Researcher: The target is an antibiotic biosynthesis monooxygenase from Alphaproteobacteria, possibly a single domain of it: MFVVTVTFTLKPGTRDTFLPLMVENASTSLREEAGCQQFDVCLGDDPETVFLYEVYDDSAAFSAHLESVHFQSFDTAVADMIATKVVHQYSEVIR

The starting nanobody is: QVQLQESGGGLVQAGGSLRLSCKASGIKFSSYRTTWYRQAPGKERELVALISPNGDTKTVDSVKGRFTISRDNVQNTVYLEMNNLKPEDTAVYYCNADRSFLNEDYWGQGTQVTVSS

Modeller: Every structure and binding effect here is predicted by computer rather than measured at the bench.

Researcher: Numbering sequentially along each chain, what does L102V in the binder's CDR3 do?

Modeller: It is predicted to be harmful. Leucine rests against the target's helical residues F62 and L66, whereas valine makes no lasting contact, probably because it is too short. The binder's S100 gains contact with target F71 and a hydrogen bond to D75, but the starting design remains the reference, the best so far.

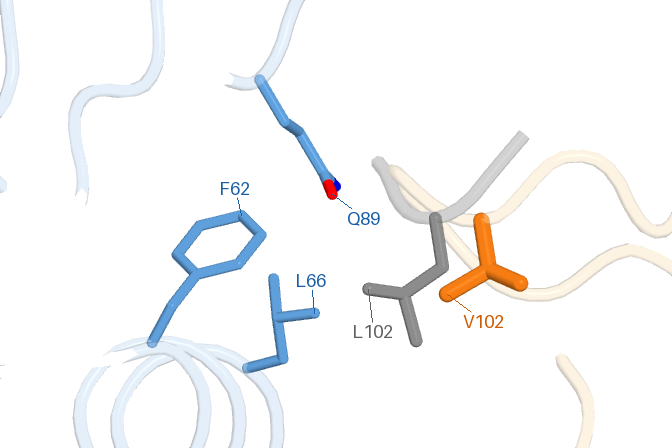
L102V beside target F62, L66 and Q89, with the old side chain gray, the new one orange and target residues blue. The close-ups each come from a single predicted structure, whose polar contacts are dashed; some don't hold up in repeat predictions, and the text doesn't count them.

Researcher: And F101L, next door?

Modeller: The predicted effect is neutral, so the reference stays. Phenylalanine lies among target V6, F8, L66, F71 and K85, with a backbone hydrogen bond to Q89. Leucine keeps that bond but trades F8 and K85 for F62 and V87, while binder S100 bonds to target D75. This largely hydrophobic pocket seems to accept either nonpolar shape.

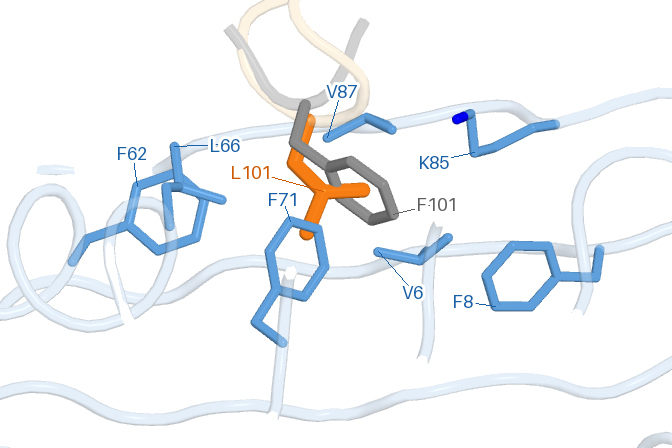
F101L among target V6, F8, F62, L66, F71, K85 and V87.

Researcher: What about R33I in CDR1?

Modeller: It underperforms badly in silico. Arginine forms a salt bridge with target D75, despite sitting near the positive K85. Isoleucine cannot pair with an acid, which may be part of the problem, but the variant has no reliable placement on the target from which to read contacts.

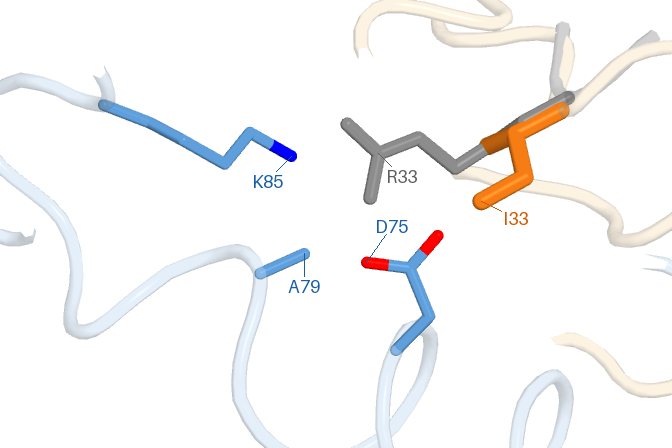
R33I with target D75, A79 and K85.

Researcher: How does L50Y in CDR2 fare?

Modeller: It comes out far behind in the prediction. Leucine sits against T76 on a target helix, and with tyrosine the binding position becomes uncertain. The ring may not fit there.

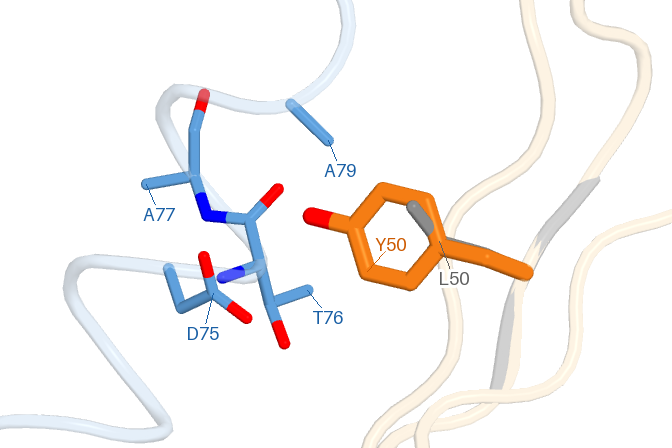
L50Y laid onto the reference pose, near target D75, T76, A77 and A79.

Researcher: What does R33S do?

Modeller: The modelled interaction gets weaker, though less drastically than with isoleucine. Serine only grazes target D75, and the salt bridge is gone, although binder K58 gains some packing against target D80. Both replacements suggest that position 33 benefits from a long, positive side chain.

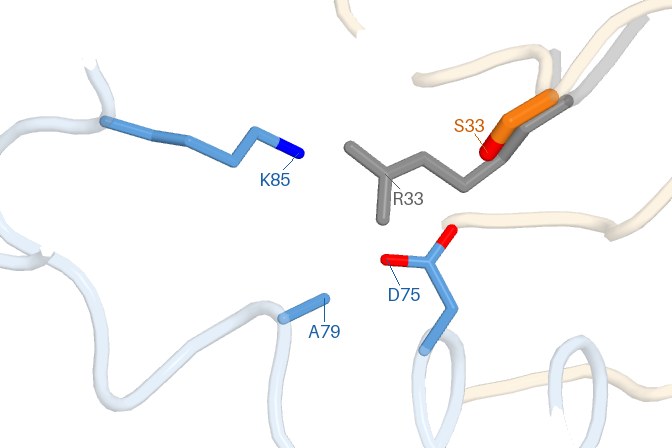
R33S with target D75, A79 and K85.

Researcher: And L50W?

Modeller: The predicted effect is strongly negative. Leucine's contact with target T76 gives way to a complex that cannot be placed with confidence. Tryptophan is larger even than tyrosine, so crowding is again plausible.

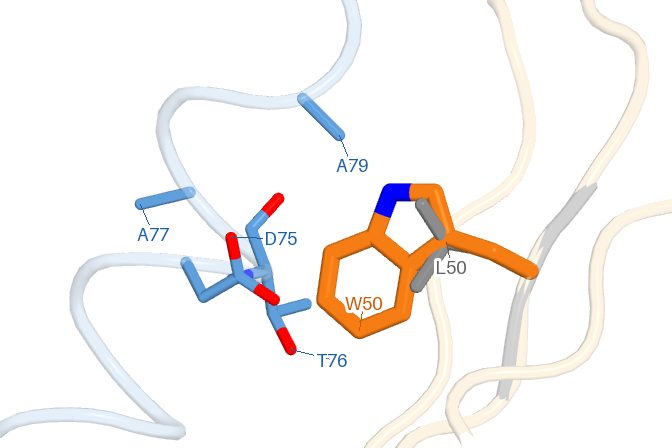
L50W laid onto the reference pose, near target D75, T76, A77 and A79.

Researcher: What happens with L50Q?

Modeller: It is predicted to be very harmful, again leaving no dependable arrangement. Glutamine is close to leucine in size, so bulk alone cannot explain all three results. The spot against target T76 probably needs a side chain that is both compact and nonpolar.

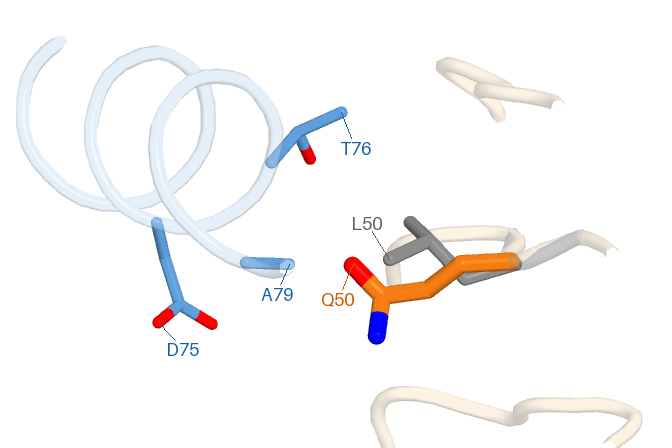
L50Q laid onto the reference pose, near target D75, T76 and A79.

Researcher: Back in CDR3, what about L102A?

Modeller: That underperforms in silico. Alanine loses target F62 and L66 and merely brushes Q89. Like valine, it appears too small to cover the hydrophobic patch.

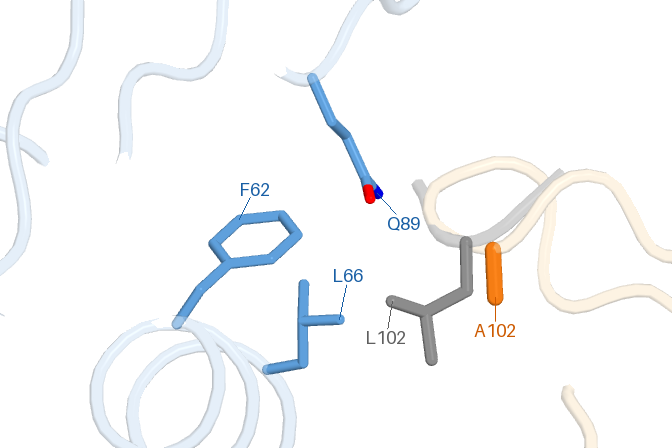
L102A with target F62, L66 and Q89.

Researcher: How about D56A in CDR2?

Modeller: It is predicted to be harmless, with no gain either, so it is not kept. Aspartate only skims target S73 and T76, and alanine holds no contact at all. The acid apparently contributes little.

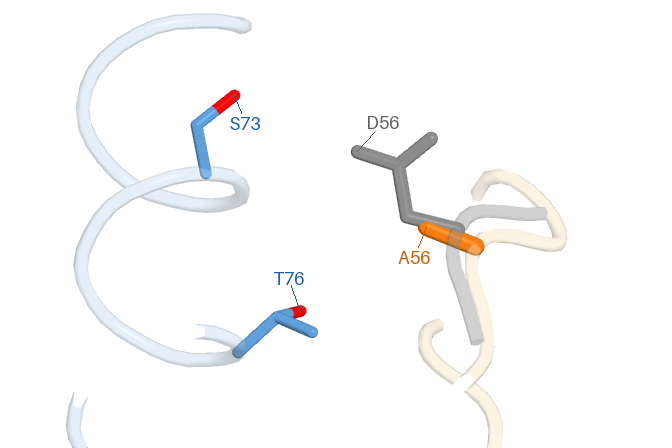
D56A near target S73 and T76.

Researcher: And L102K?

Modeller: Lysine comes out behind in the prediction. It leaves target F62 and L66 and just reaches S63. It has ample length, but its charged tip probably prefers water to that patch.

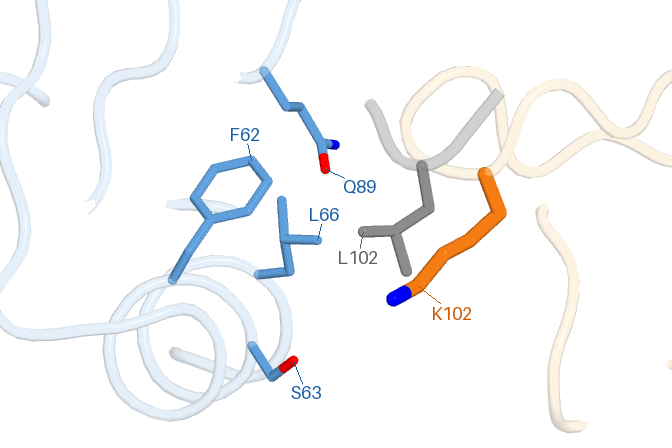
L102K with target F62, S63, L66 and Q89.

Researcher: What does D105E in CDR3 do?

Modeller: The modelled interaction gets much stronger, and this becomes the reference. Neither acid makes a sustained contact with the target, but binder N103 gains a hydrogen bond to the backbone of V87, on a target strand. The longer side chain may let the loop settle differently, though the contacts do not fully explain so large a gain.

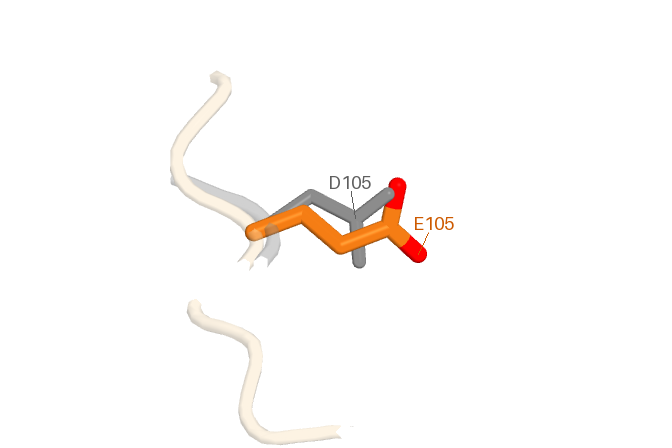
D105E, with no target residue close enough to draw.

Researcher: With E105 in place, what about F101Y?

Modeller: It outperforms the reference in silico and is carried forward. Tyrosine keeps target V6, L66, F71, K85 and the backbone bond to Q89, giving up F8 while picking up F62 and V87. The slightly larger ring may fill the pocket better. No hydrogen bond appears for its hydroxyl, and leucine also reached F62 and V87 without benefit, so the cause is uncertain.

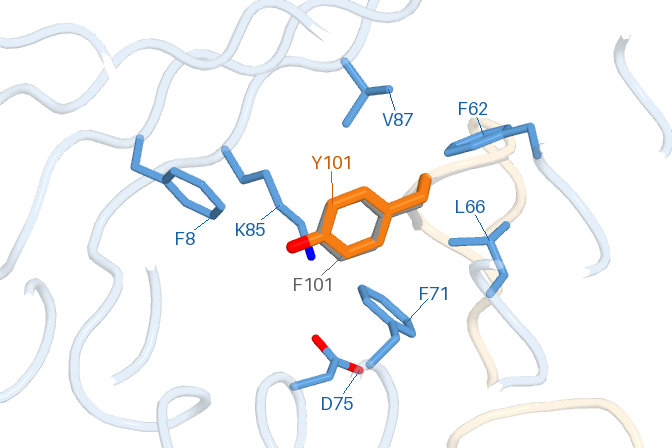
F101Y among target F8, F62, L66, F71, D75, K85 and V87.

Researcher: How does L102D fare?

Modeller: The predicted effect is heavily negative. Aspartate loses target F62 and L66, leaving only a glancing contact with Q89. It is both short and charged, combining the likely drawbacks of the earlier replacements here.

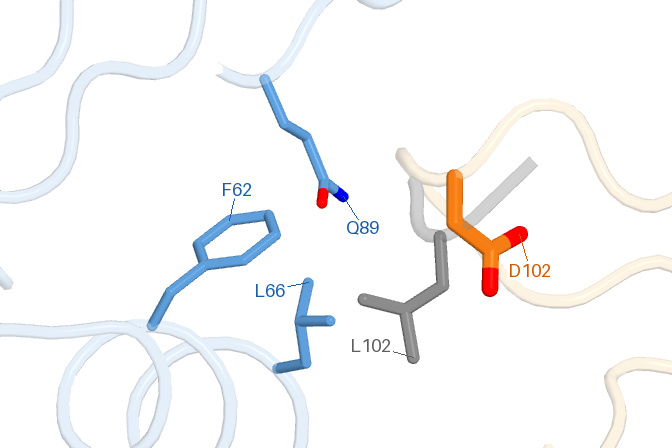
L102D with target F62, L66 and Q89.

Researcher: And D56L?

Modeller: It is predicted to be helpful, and joins E105 and Y101 in the reference. Leucine settles against target S73 and T76, which aspartate hardly reached, and binder R33 adds packing to its salt bridge with target D75. Since alanine made no difference, the gain probably comes from covering the helix surface rather than from removing the charge.

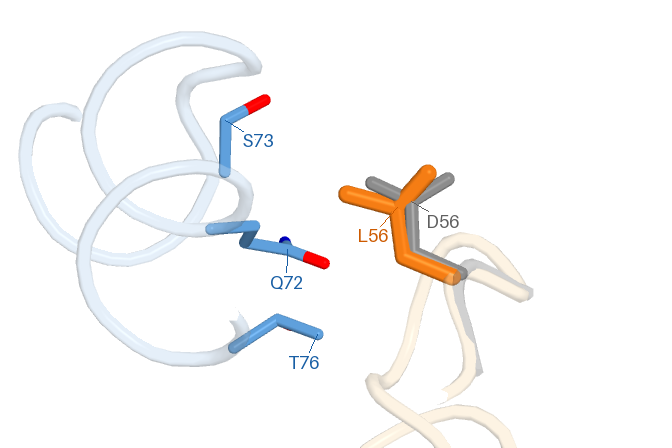
D56L with target Q72, S73 and T76.

Researcher: What happens with Y101K?

Modeller: It comes out behind in the prediction. Lysine retains target V6, F62, L66, F71 and the backbone bond to Q89, exchanges K85 for V87, and adds a salt bridge to target E54 and a hydrogen bond to H65. Elsewhere, binder L47 meets target D80, and binder S100 meets F71 and bonds to D75. Presumably these additions do not repay the cost of losing the ring and burying a charge.

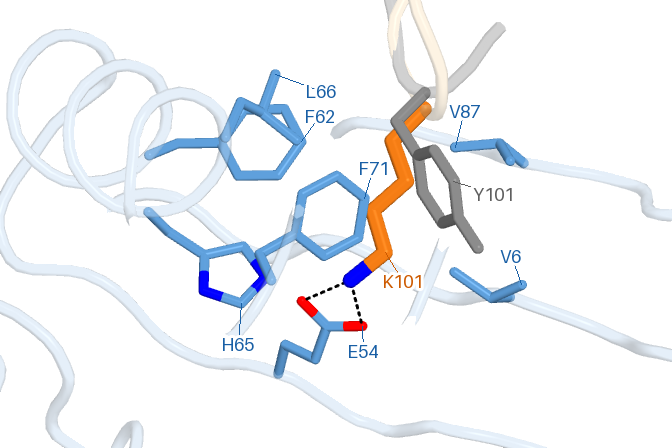
Y101K among target V6, E54, F62, H65, L66, F71 and V87.

Researcher: What about S100L, also in CDR3?

Modeller: The modelled interaction gets weaker. Serine's hydrogen bond to target K85 is exchanged for leucine's contact with F71. Binder Y101 shifts from target F62 to F8, and binder L47 meets target D80. The lost bond or the disturbed neighbour could be responsible.

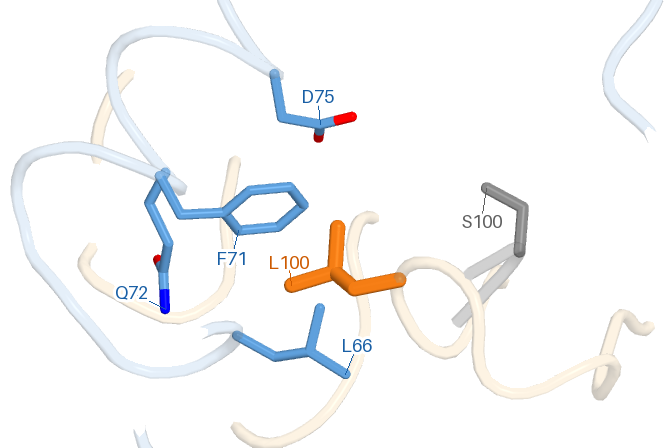
S100L with target L66, F71, Q72 and D75, the old binder laid onto the new pose.

Researcher: And P53W in CDR2?

Modeller: It underperforms in silico. Tryptophan keeps proline's contact with target Q72 and extends to E67. However, binder N54 loses its backbone hydrogen bond to Q72, R33 its packing against target D75, and Y101 its contact with target F62. The bulky ring, or the loss of proline's rigidity, may unsettle the wider interface.

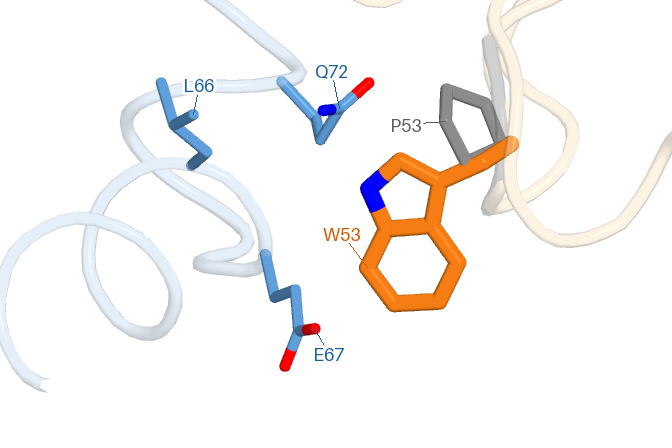
P53W with target L66, E67 and Q72.

Researcher: What does L56S do?

Modeller: The predicted effect is negative, so leucine stays. Serine loses target S73 and scarcely meets T76. As with aspartate and alanine, a short side chain seems to leave this surface uncovered.

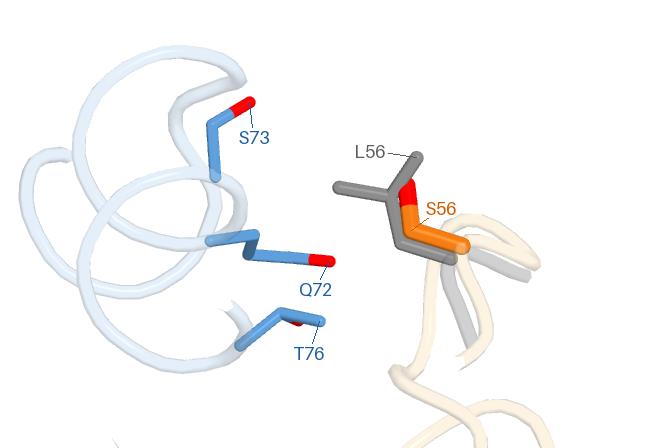
L56S with target Q72, S73 and T76.

Researcher: Which design is best overall?

Modeller: The one carrying D56L+F101Y+D105E, which comes out far ahead of the start in the prediction and has a confidently modelled interface: QVQLQESGGGLVQAGGSLRLSCKASGIKFSSYRTTWYRQAPGKERELVALISPNGLTKTVDSVKGRFTISRDNVQNTVYLEMNNLKPEDTAVYYCNADRSYLNEEYWGQGTQVTVSS

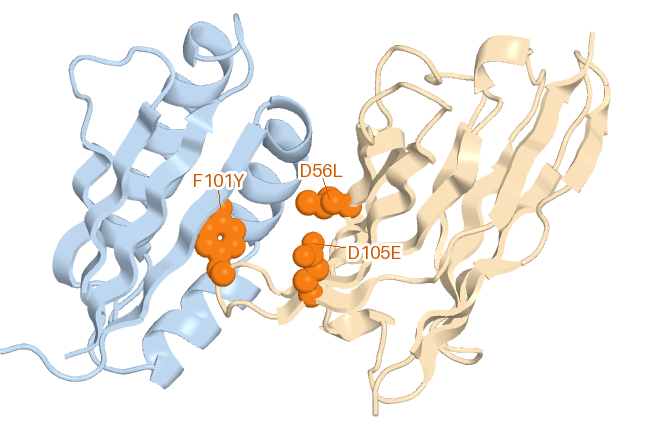
The final complex, with the target pale blue, the binder pale orange and the side chains that differ from the start as orange spheres.

Researcher: What does this target want from a binder?

Modeller: The predictions favor hydrophobic CDR3 side chains over target V6, F62, L66 and F71, with tyrosine at binder position 101 and leucine at 102. Around these, they favor polar links: binder S100 to target K85, and backbone hydrogen bonds from binder 101 to target Q89 and from N103 to target V87. Glutamate is preferred to aspartate at binder 105, apparently indirectly.

Along the target helix from Q72 to D80, they favor arginine at binder 33 for D75, leucines at 50 and 56 against T76, and proline at 53 beside Q72. Binder N54 bonds to target Q72, framework L47 covers A79, and K58 bonds to the A77 backbone and pairs with D80, though none of those three is varied.

The predictions argue against shortening or charging binder 102, putting lysine at 101, removing the arginine at 33, using aromatics or glutamine at 50, shrinking 56, and adding bulk at 53 or 100, even when a replacement brings new contacts.